The surface this nanobody covers, on a bacterial GIY-YIG nuclease family protein, takes in a loop and strand near the target's N-terminus and a helical stretch near its C-terminus. All structures and binding changes described here are computational predictions, with no measurement to confirm them.

The target sequence is: MYYVYILQSKKNQSLYIGYTTDIEKRLTEHNSGKSQATRPFRPYELIYYEAFVNMKDAKSREEYLKSGWGRRTINKMLKNYFL

The starting nanobody, which is the first working design, is: QVQLQESGGGLVQPGGSLRLSCAASGSSFSDYLLGWYRQPPGKQREWVATITSYGKTNYADSVKGRFAISRDNAKNTVYLQMNDLKPEDTAVYYCNADDFGDNSWGQGTQVTVSS

Backbone model:
Amino acid sequence: MYYVYILQSKKNQSLYIGYTTDIEKRLTEHNSGKSQATRPFRPYELIYYEAFVNMKDAKSREEYLKSGWGRRTINKMLKNYFL
Amino acid sequence: QVQLQESGGGLVQPGGSLRLSCAASGSSFSDYLLGWYRQPPGKQREWVATITSYGKTNYADSVKGRFAISRDNAKNTVYLQMNDLKPEDTAVYYCNADDFGDNSWGQGTQVTVSS
Repeated sequence: MYYVYILQSKKNQSLYIGYTTDIEKRLTEHNSGKSQATRPFRPYELIYYEAFVNMKDAKSREEYLKSGWGRRTINKMLKNYFL
Repeated sequence: QVQLQESGGGLVQPGGSLRLSCAASGSSFSDYLLGWYRQPPGKQREWVATITSYGKTNYADSVKGRFAISRDNAKNTVYLQMNDLKPEDTAVYYCNADDFGDNSWGQGTQVTVSS
């Protein structure tokens, strides 16, 4: 399975959107400081993920979620979490 | 990308108050996570406060209870109300809009807390 996931910083609330084949391993890597992009605002929490059989579908979804329309989608689908 | 402009900085005595404003231009302001960061003299930029698109706030421990972040989506503006200011709050304050790692920053506004 190919996953597209969303993390939120417990510190500054910032969102990180990523792609992986192993969510638990990748989350551990982020929170242990192995990613420069997420290192300063650890710890992060997994708040959403999607699973795909096809890698290209997962990559296309990652690109969409990082777009302006994707931001709108995230705010709507996780509205109760962000309230 | 959002363009940001801070204002409202100045010189203030300890215990005083200031209100910072950050005007934004660009579409979809209401969809952004917005924040304030500061850079004290000789130090790295540090997080101060954030507010989500739905209004949920979070603060650095050093400013909790003294600072309040707010947003006015009709005016495309984010504010930082700073009360009970201390010399350690002296810094250049920056407005930020989170864009999933490709963040937008303002030019900064100087806040100096000195007797």

Positions are counted sequentially along each chain, not by an antibody numbering scheme. Every mutation is in the binder, and each variant is compared with the current working design.

What does Tyr32Gly/Phe100Leu do? Predicted affinity falls sharply. Tyr32 in CDR1 originally rests against the target's Arg71, while Phe100 in CDR3 fills a site formed by Leu15, Ile17, Lys66, Arg71 and Ile74. The variant cannot be placed reliably, so lost aromatic packing is only a plausible explanation.

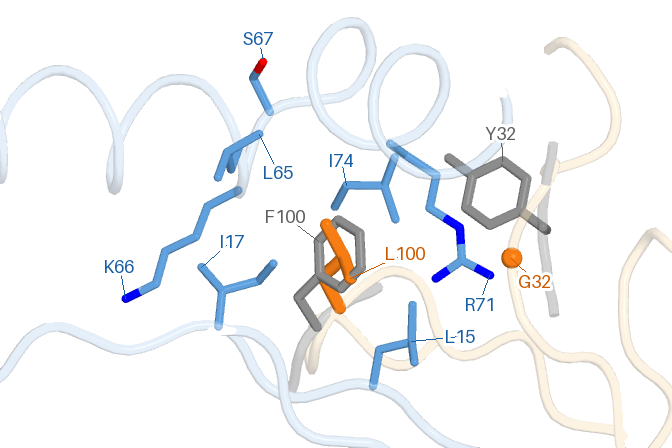
Phe100Leu and Tyr32Gly near target Leu15, Ile17, Arg71 and Ile74, with old side chains gray, new ones orange and target residues blue. Throughout, dashed lines are the polar contacts of just the one model drawn; the text follows the consensus of the predictions, so the two can differ.

How does Asn58Arg/Asp98Tyr fare? It is predicted to destabilize the complex severely. Asn58 in CDR2 lies against the target's Gln13 and Asp98 in CDR3 against its Ser14. Larger replacements may crowd these spots, but no dependable binding mode emerges to show it.

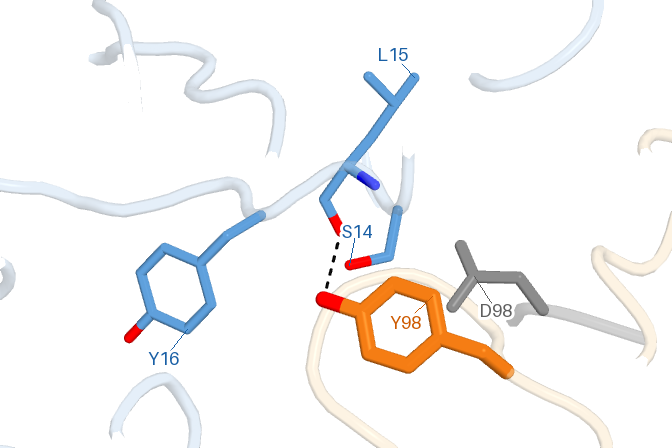
Asp98Tyr beside target Ser14, Leu15 and Tyr16.

What about Asp98Asn/Phe100Tyr? The modelled interface deteriorates badly, again without a credible arrangement. Tyrosine would bring a hydroxyl into Phe100's largely nonpolar site, which could be costly, though the two mutations cannot be separated.

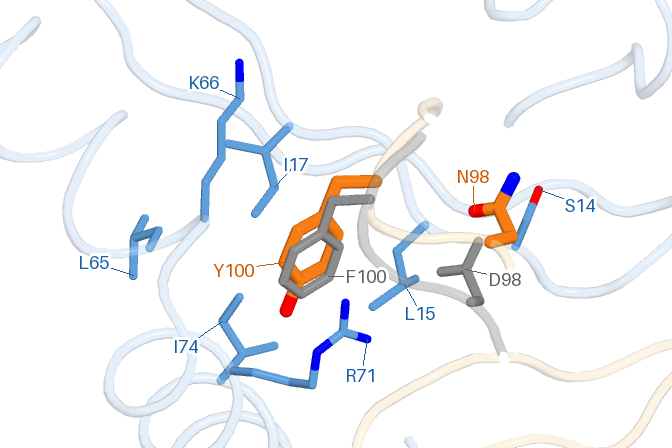
Phe100Tyr and Asp98Asn near target Ser14, Leu15, Ile17 and Ile74.

What happens with Asp99Trp/Phe100Ala/Gly101Gln in CDR3? Predicted affinity rises, and this becomes the working design. Position 99 gives up a salt bridge to the target's Arg71. Its tryptophan takes over Phe100's whole site and hydrogen-bonds to the backbone of Leu65, while Ala100 touches only Ile17. Where glycine had no lasting contact, Gln101 bonds to the target's Leu15 backbone and leans on Tyr16. A larger ring that can also donate a hydrogen bond probably suits the site, but all three mutations share the credit.

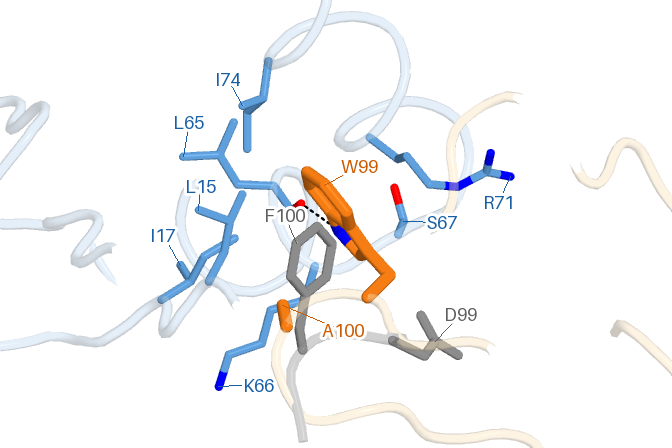
Asp99Trp and Phe100Ala among target Leu15, Ile17, Leu65, Lys66, Arg71 and Ile74.

How does the new design take Leu33Pro/Asp98Gly? The modelled interface deteriorates greatly. Leu33 in CDR1 covers the target's Gln13 and Ser14, and proline loses both. Gly98 gains a backbone hydrogen bond with the target's Leu15, but the binder shifts and other contacts with Gln13 disappear, suggesting that the original seating matters more.

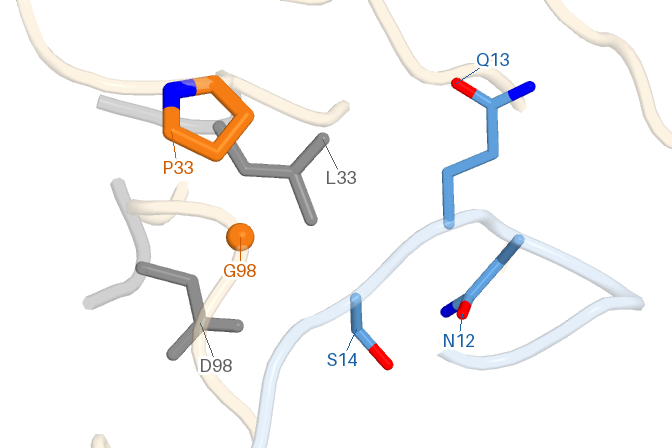
Leu33Pro and Asp98Gly near target Asn12, Gln13 and Ser14.

What comes of Asp31Ser/Gln101Tyr? Predicted affinity falls. In CDR1, Ser31 gains a hydrogen bond to the target's Arg71, but the position loses its backbone bond to Asn75. Tyr101 trades glutamine's bond to the target's Leu15 backbone for bonds to Ser14 and Tyr44, plus wider packing. These richer contacts do not readily explain the decline.

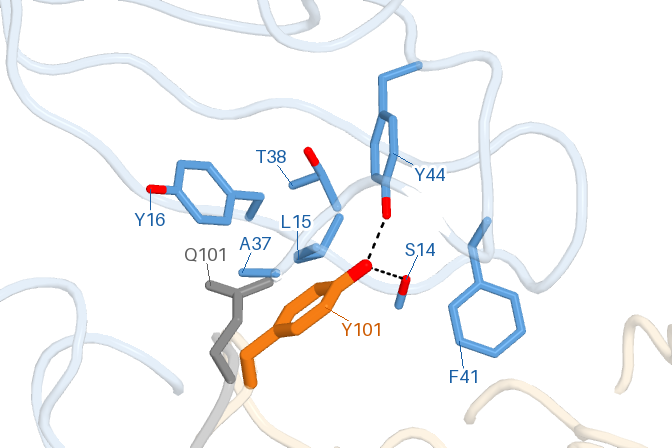
Gln101Tyr among target Ser14, Leu15, Tyr16, Ala37 and Tyr44.

And Asp31Thr/Lys56Arg? This pair is predicted to stabilize the complex and is carried forward. Thr31 adds a hydrogen bond to the target's Arg71 while keeping the backbone bond to Asn75. In CDR2, Lys56 merely rested on the target's Gln13; Arg56 bonds to it through its own backbone and reaches the backbones of Tyr81 and Leu83. Binder Thr50 also gains bonds to Gln13, so the benefit may be spread across this network.

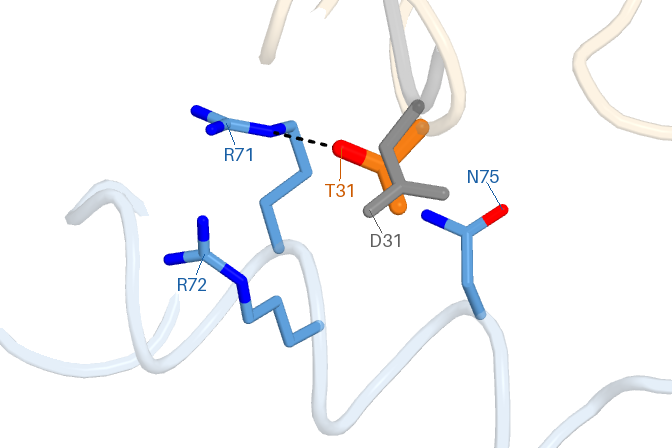
Asp31Thr beside target Arg71, Arg72 and Asn75.

Where does Thr50Gln/Asp98Ser/Gln101Leu lead? Predicted affinity drops steeply, and the model finds no convincing placement. Thr50 in CDR2 had been hydrogen-bonding to the target's Asn12 and Gln13, Gln101 had been bonding to its Leu15, and Asp98 only grazed Ser14. Disturbing two polar anchors together is a likely cause.

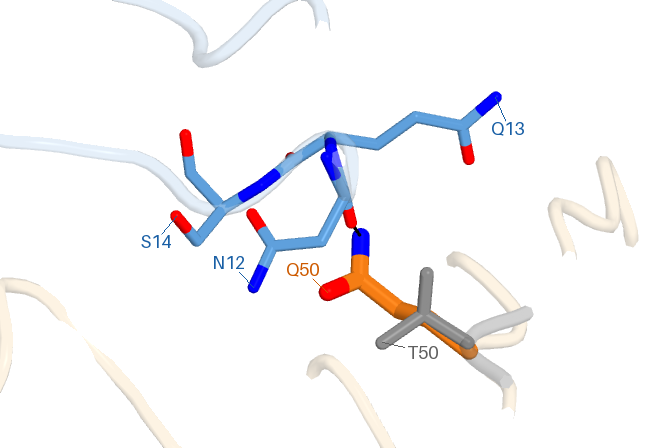
Thr50Gln beside target Asn12, Gln13 and Ser14.

What does Thr52Asn do on its own? The modelled interface improves, and the working design adopts it. This CDR2 position swaps packing on the target's Gln13 for a hydrogen bond to the backbone of Phe82. The gain belongs to this one mutation, presumably because the amide reaches a partner that threonine cannot.

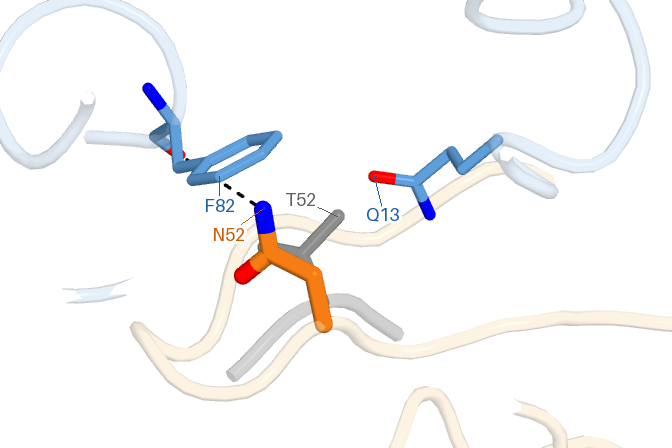
Thr52Asn with target Gln13 and Phe82.

How about Asn58Ala/Asp98Asn? Predicted affinity rises, and both mutations are kept. Ala58 stays against the target's Gln13 but gives up bonds that Asn58 had been making to the Lys10 and Lys11 backbones. Asn98, like the aspartate, just brushes Ser14 and Leu15. Binder Gln101 gains a bond to the target's Ile17 backbone, but the contacts offer no clear explanation. Asp98Asn, which fared badly alongside Phe100Tyr, is evidently acceptable in this setting.

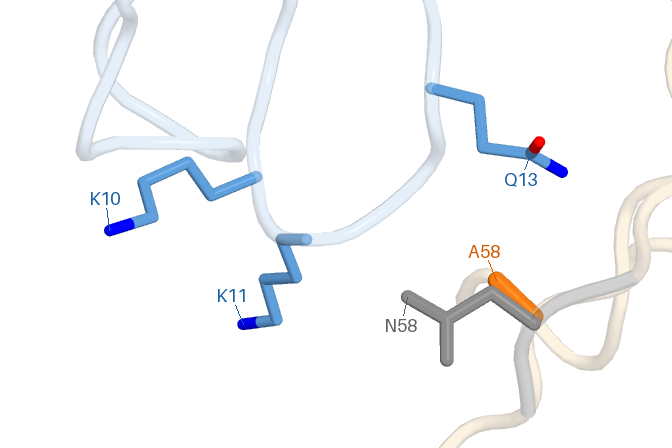
Asn58Ala near target Lys10, Lys11 and Gln13.

What is the effect of Arg56Thr/Thr57Gln/Gln101Lys? It is predicted to destabilize the complex. Thr56 bonds to the target's Phe82 backbone in place of Leu83's, and position 57 remains peripheral. Lys101 loses glutamine's contacts with the target's Tyr16 and Ile17 and puts a positive charge near Lys66, so repulsion may contribute.

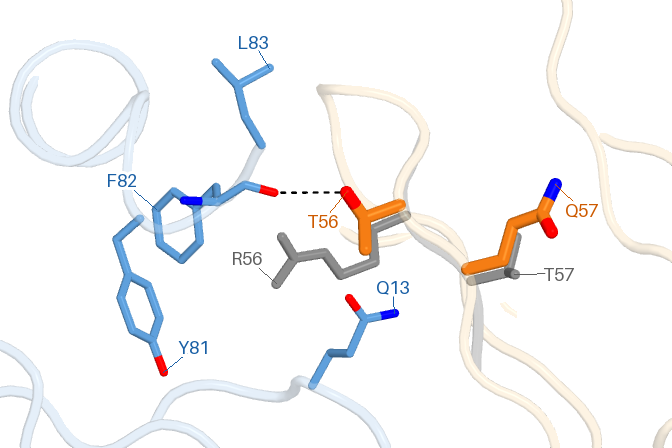
Arg56Thr and Thr57Gln near target Gln13, Tyr81, Phe82 and Leu83.

What follows from Tyr32His/Thr50Ile? The modelled interface deteriorates markedly. His32 preserves the packing and hydrogen bond that Tyr32 now makes with the target's Arg71. Ile50 touches Asn12 and Gln13 but loses all of threonine's hydrogen bonds to them. That makes the missing hydroxyl the likelier problem, although it is not tested alone.

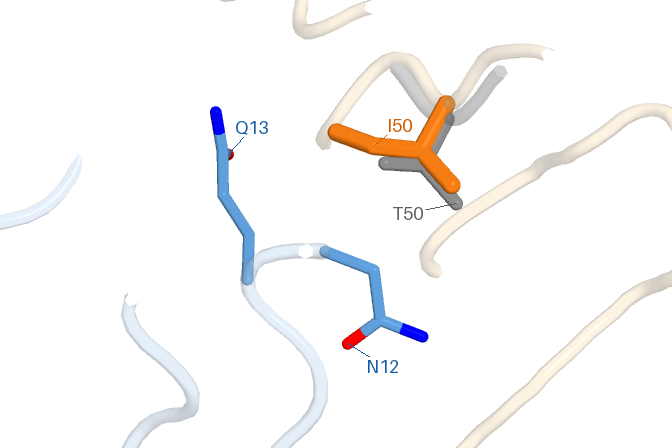
Thr50Ile beside target Asn12 and Gln13.

And with Tyr32Val/Thr50Ile/Arg56Lys? Predicted affinity falls a long way. Ile50 again substitutes packing for hydrogen bonds. Val32 touches the target's Arg71 without bonding to it, and Lys56 only skims Gln13, Phe82 and Leu83. Polar contacts vanish at all three positions, which may together account for the result.

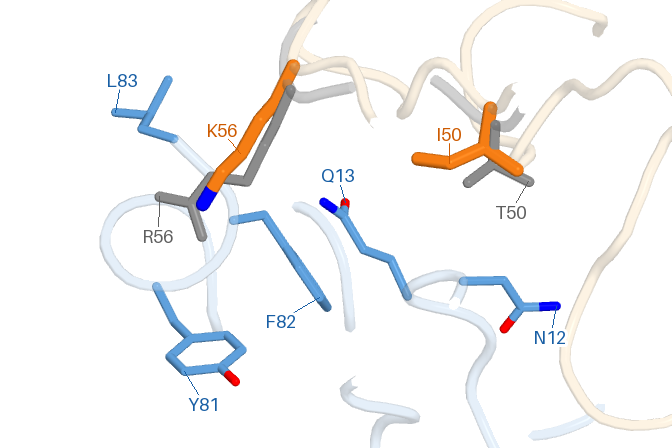
Arg56Lys and Thr50Ile near target Asn12, Gln13, Phe82 and Leu83.

What does Arg56Lys do alone? Predicted affinity is essentially unchanged, and the working design keeps arginine. Lysine retains the backbone bond to the target's Gln13 and loses the bond to Leu83. That second bond therefore looks dispensable, and this mutation alone is unlikely to explain the previous decline.

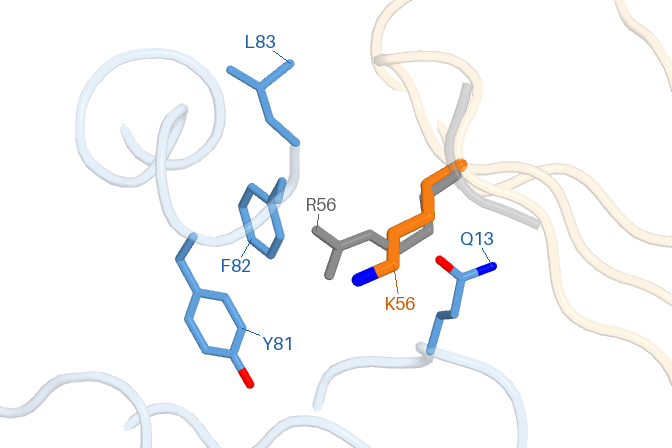
Arg56Lys near target Gln13, Tyr81, Phe82 and Leu83.

How does Tyr32Asp/Ala100Val turn out? It is predicted to destabilize the complex strongly. Asp32 replaces tyrosine's packing and hydrogen bond with a salt bridge to the target's Arg71, and binder Thr31 loses its bond to that arginine. Val100 still touches the target's Ile17, but Trp99 no longer does. Charge pairing may be poor compensation for the ring, or valine may crowd the tryptophan.

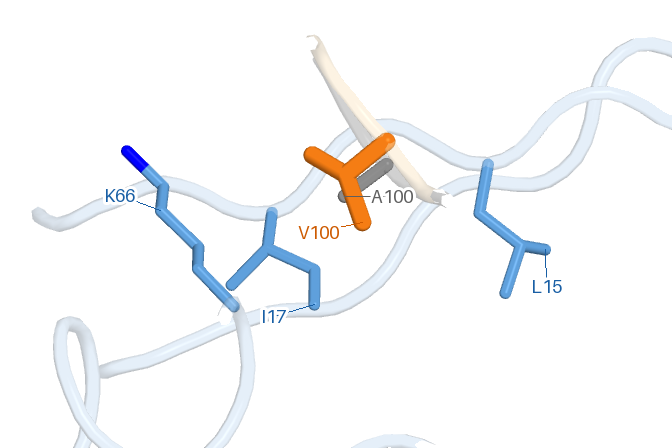
Ala100Val near target Leu15, Ile17 and Lys66.

What happens with Arg56Tyr/Trp99Gln? The modelled interface deteriorates substantially. Tyr56 lies on the target's Gln13 without arginine's hydrogen bonds. Gln99 abandons the tryptophan's site and touches only Gly68, while CDR1 loses its hydrogen bonds to Arg71. Emptying the hydrophobic site is probably the larger cost.

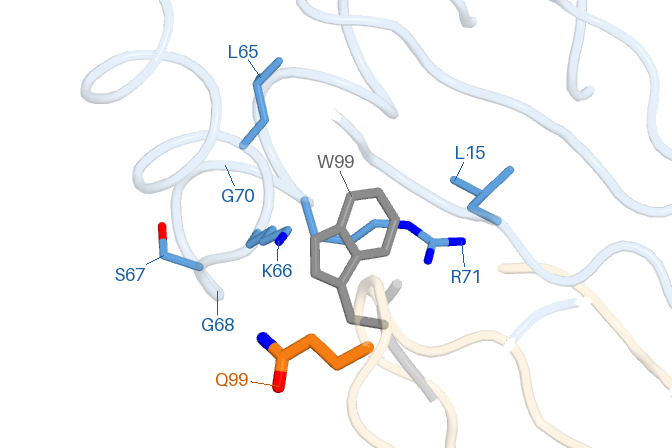
Trp99Gln near target Leu15, Leu65, Lys66, Gly68 and Arg71.

What does Ser53Gly in CDR2 change? Predicted affinity holds about level, and serine stays. Its hydrogen bond to the target's Asn75 disappears, while binder Thr31 picks up packing there. The bond appears either minor or easily compensated.

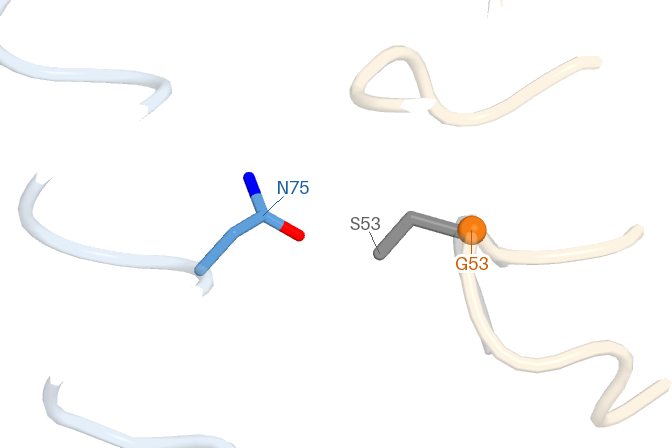
Ser53Gly beside target Asn75.

The best design overall carries Asp31Thr/Thr52Asn/Lys56Arg/Asn58Ala/Asp98Asn/Asp99Trp/Phe100Ala/Gly101Gln, and its predicted affinity is far above that of the start.

Its sequence is: QVQLQESGGGLVQPGGSLRLSCAASGSSFSTYLLGWYRQPPGKQREWVATINSYGRTAYADSVKGRFAISRDNAKNTVYLQMNDLKPEDTAVYYCNANWAQDNSWGQGTQVTVSS

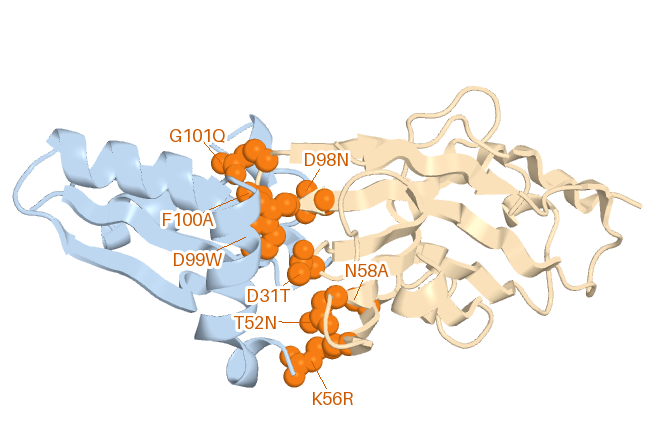
The final complex, with the target pale blue, the binder pale orange and side chains that differ from the start shown as orange spheres.

The predictions favor a large aromatic side chain in the target's site between Leu15, Ile17, Lys66, Arg71 and Ile74, best supplied here by Trp99 with a small Ala100 beside it. Around that anchor, they favor neutral hydrogen-bonding residues in the binder: Thr31 and Tyr32 against the target's Arg71, Thr50 at Asn12 and Gln13, Asn52 at the Phe82 backbone, and Gln101 along the strand at Ile17. Binder Leu33, Trp47 and Tyr54 supply packing, though the last two are never varied. Position 56 accepts arginine or lysine, and position 53 serine or glycine.

The modelled results argue against emptying the aromatic site, removing Thr50's hydroxyl, replacing Tyr32, putting proline at position 33 or placing a positive charge near the target's Lys66. These cautions all come from combined mutations, so each is an inference, and the clearest single lesson is the predicted gain from Asn52 reaching the target's backbone.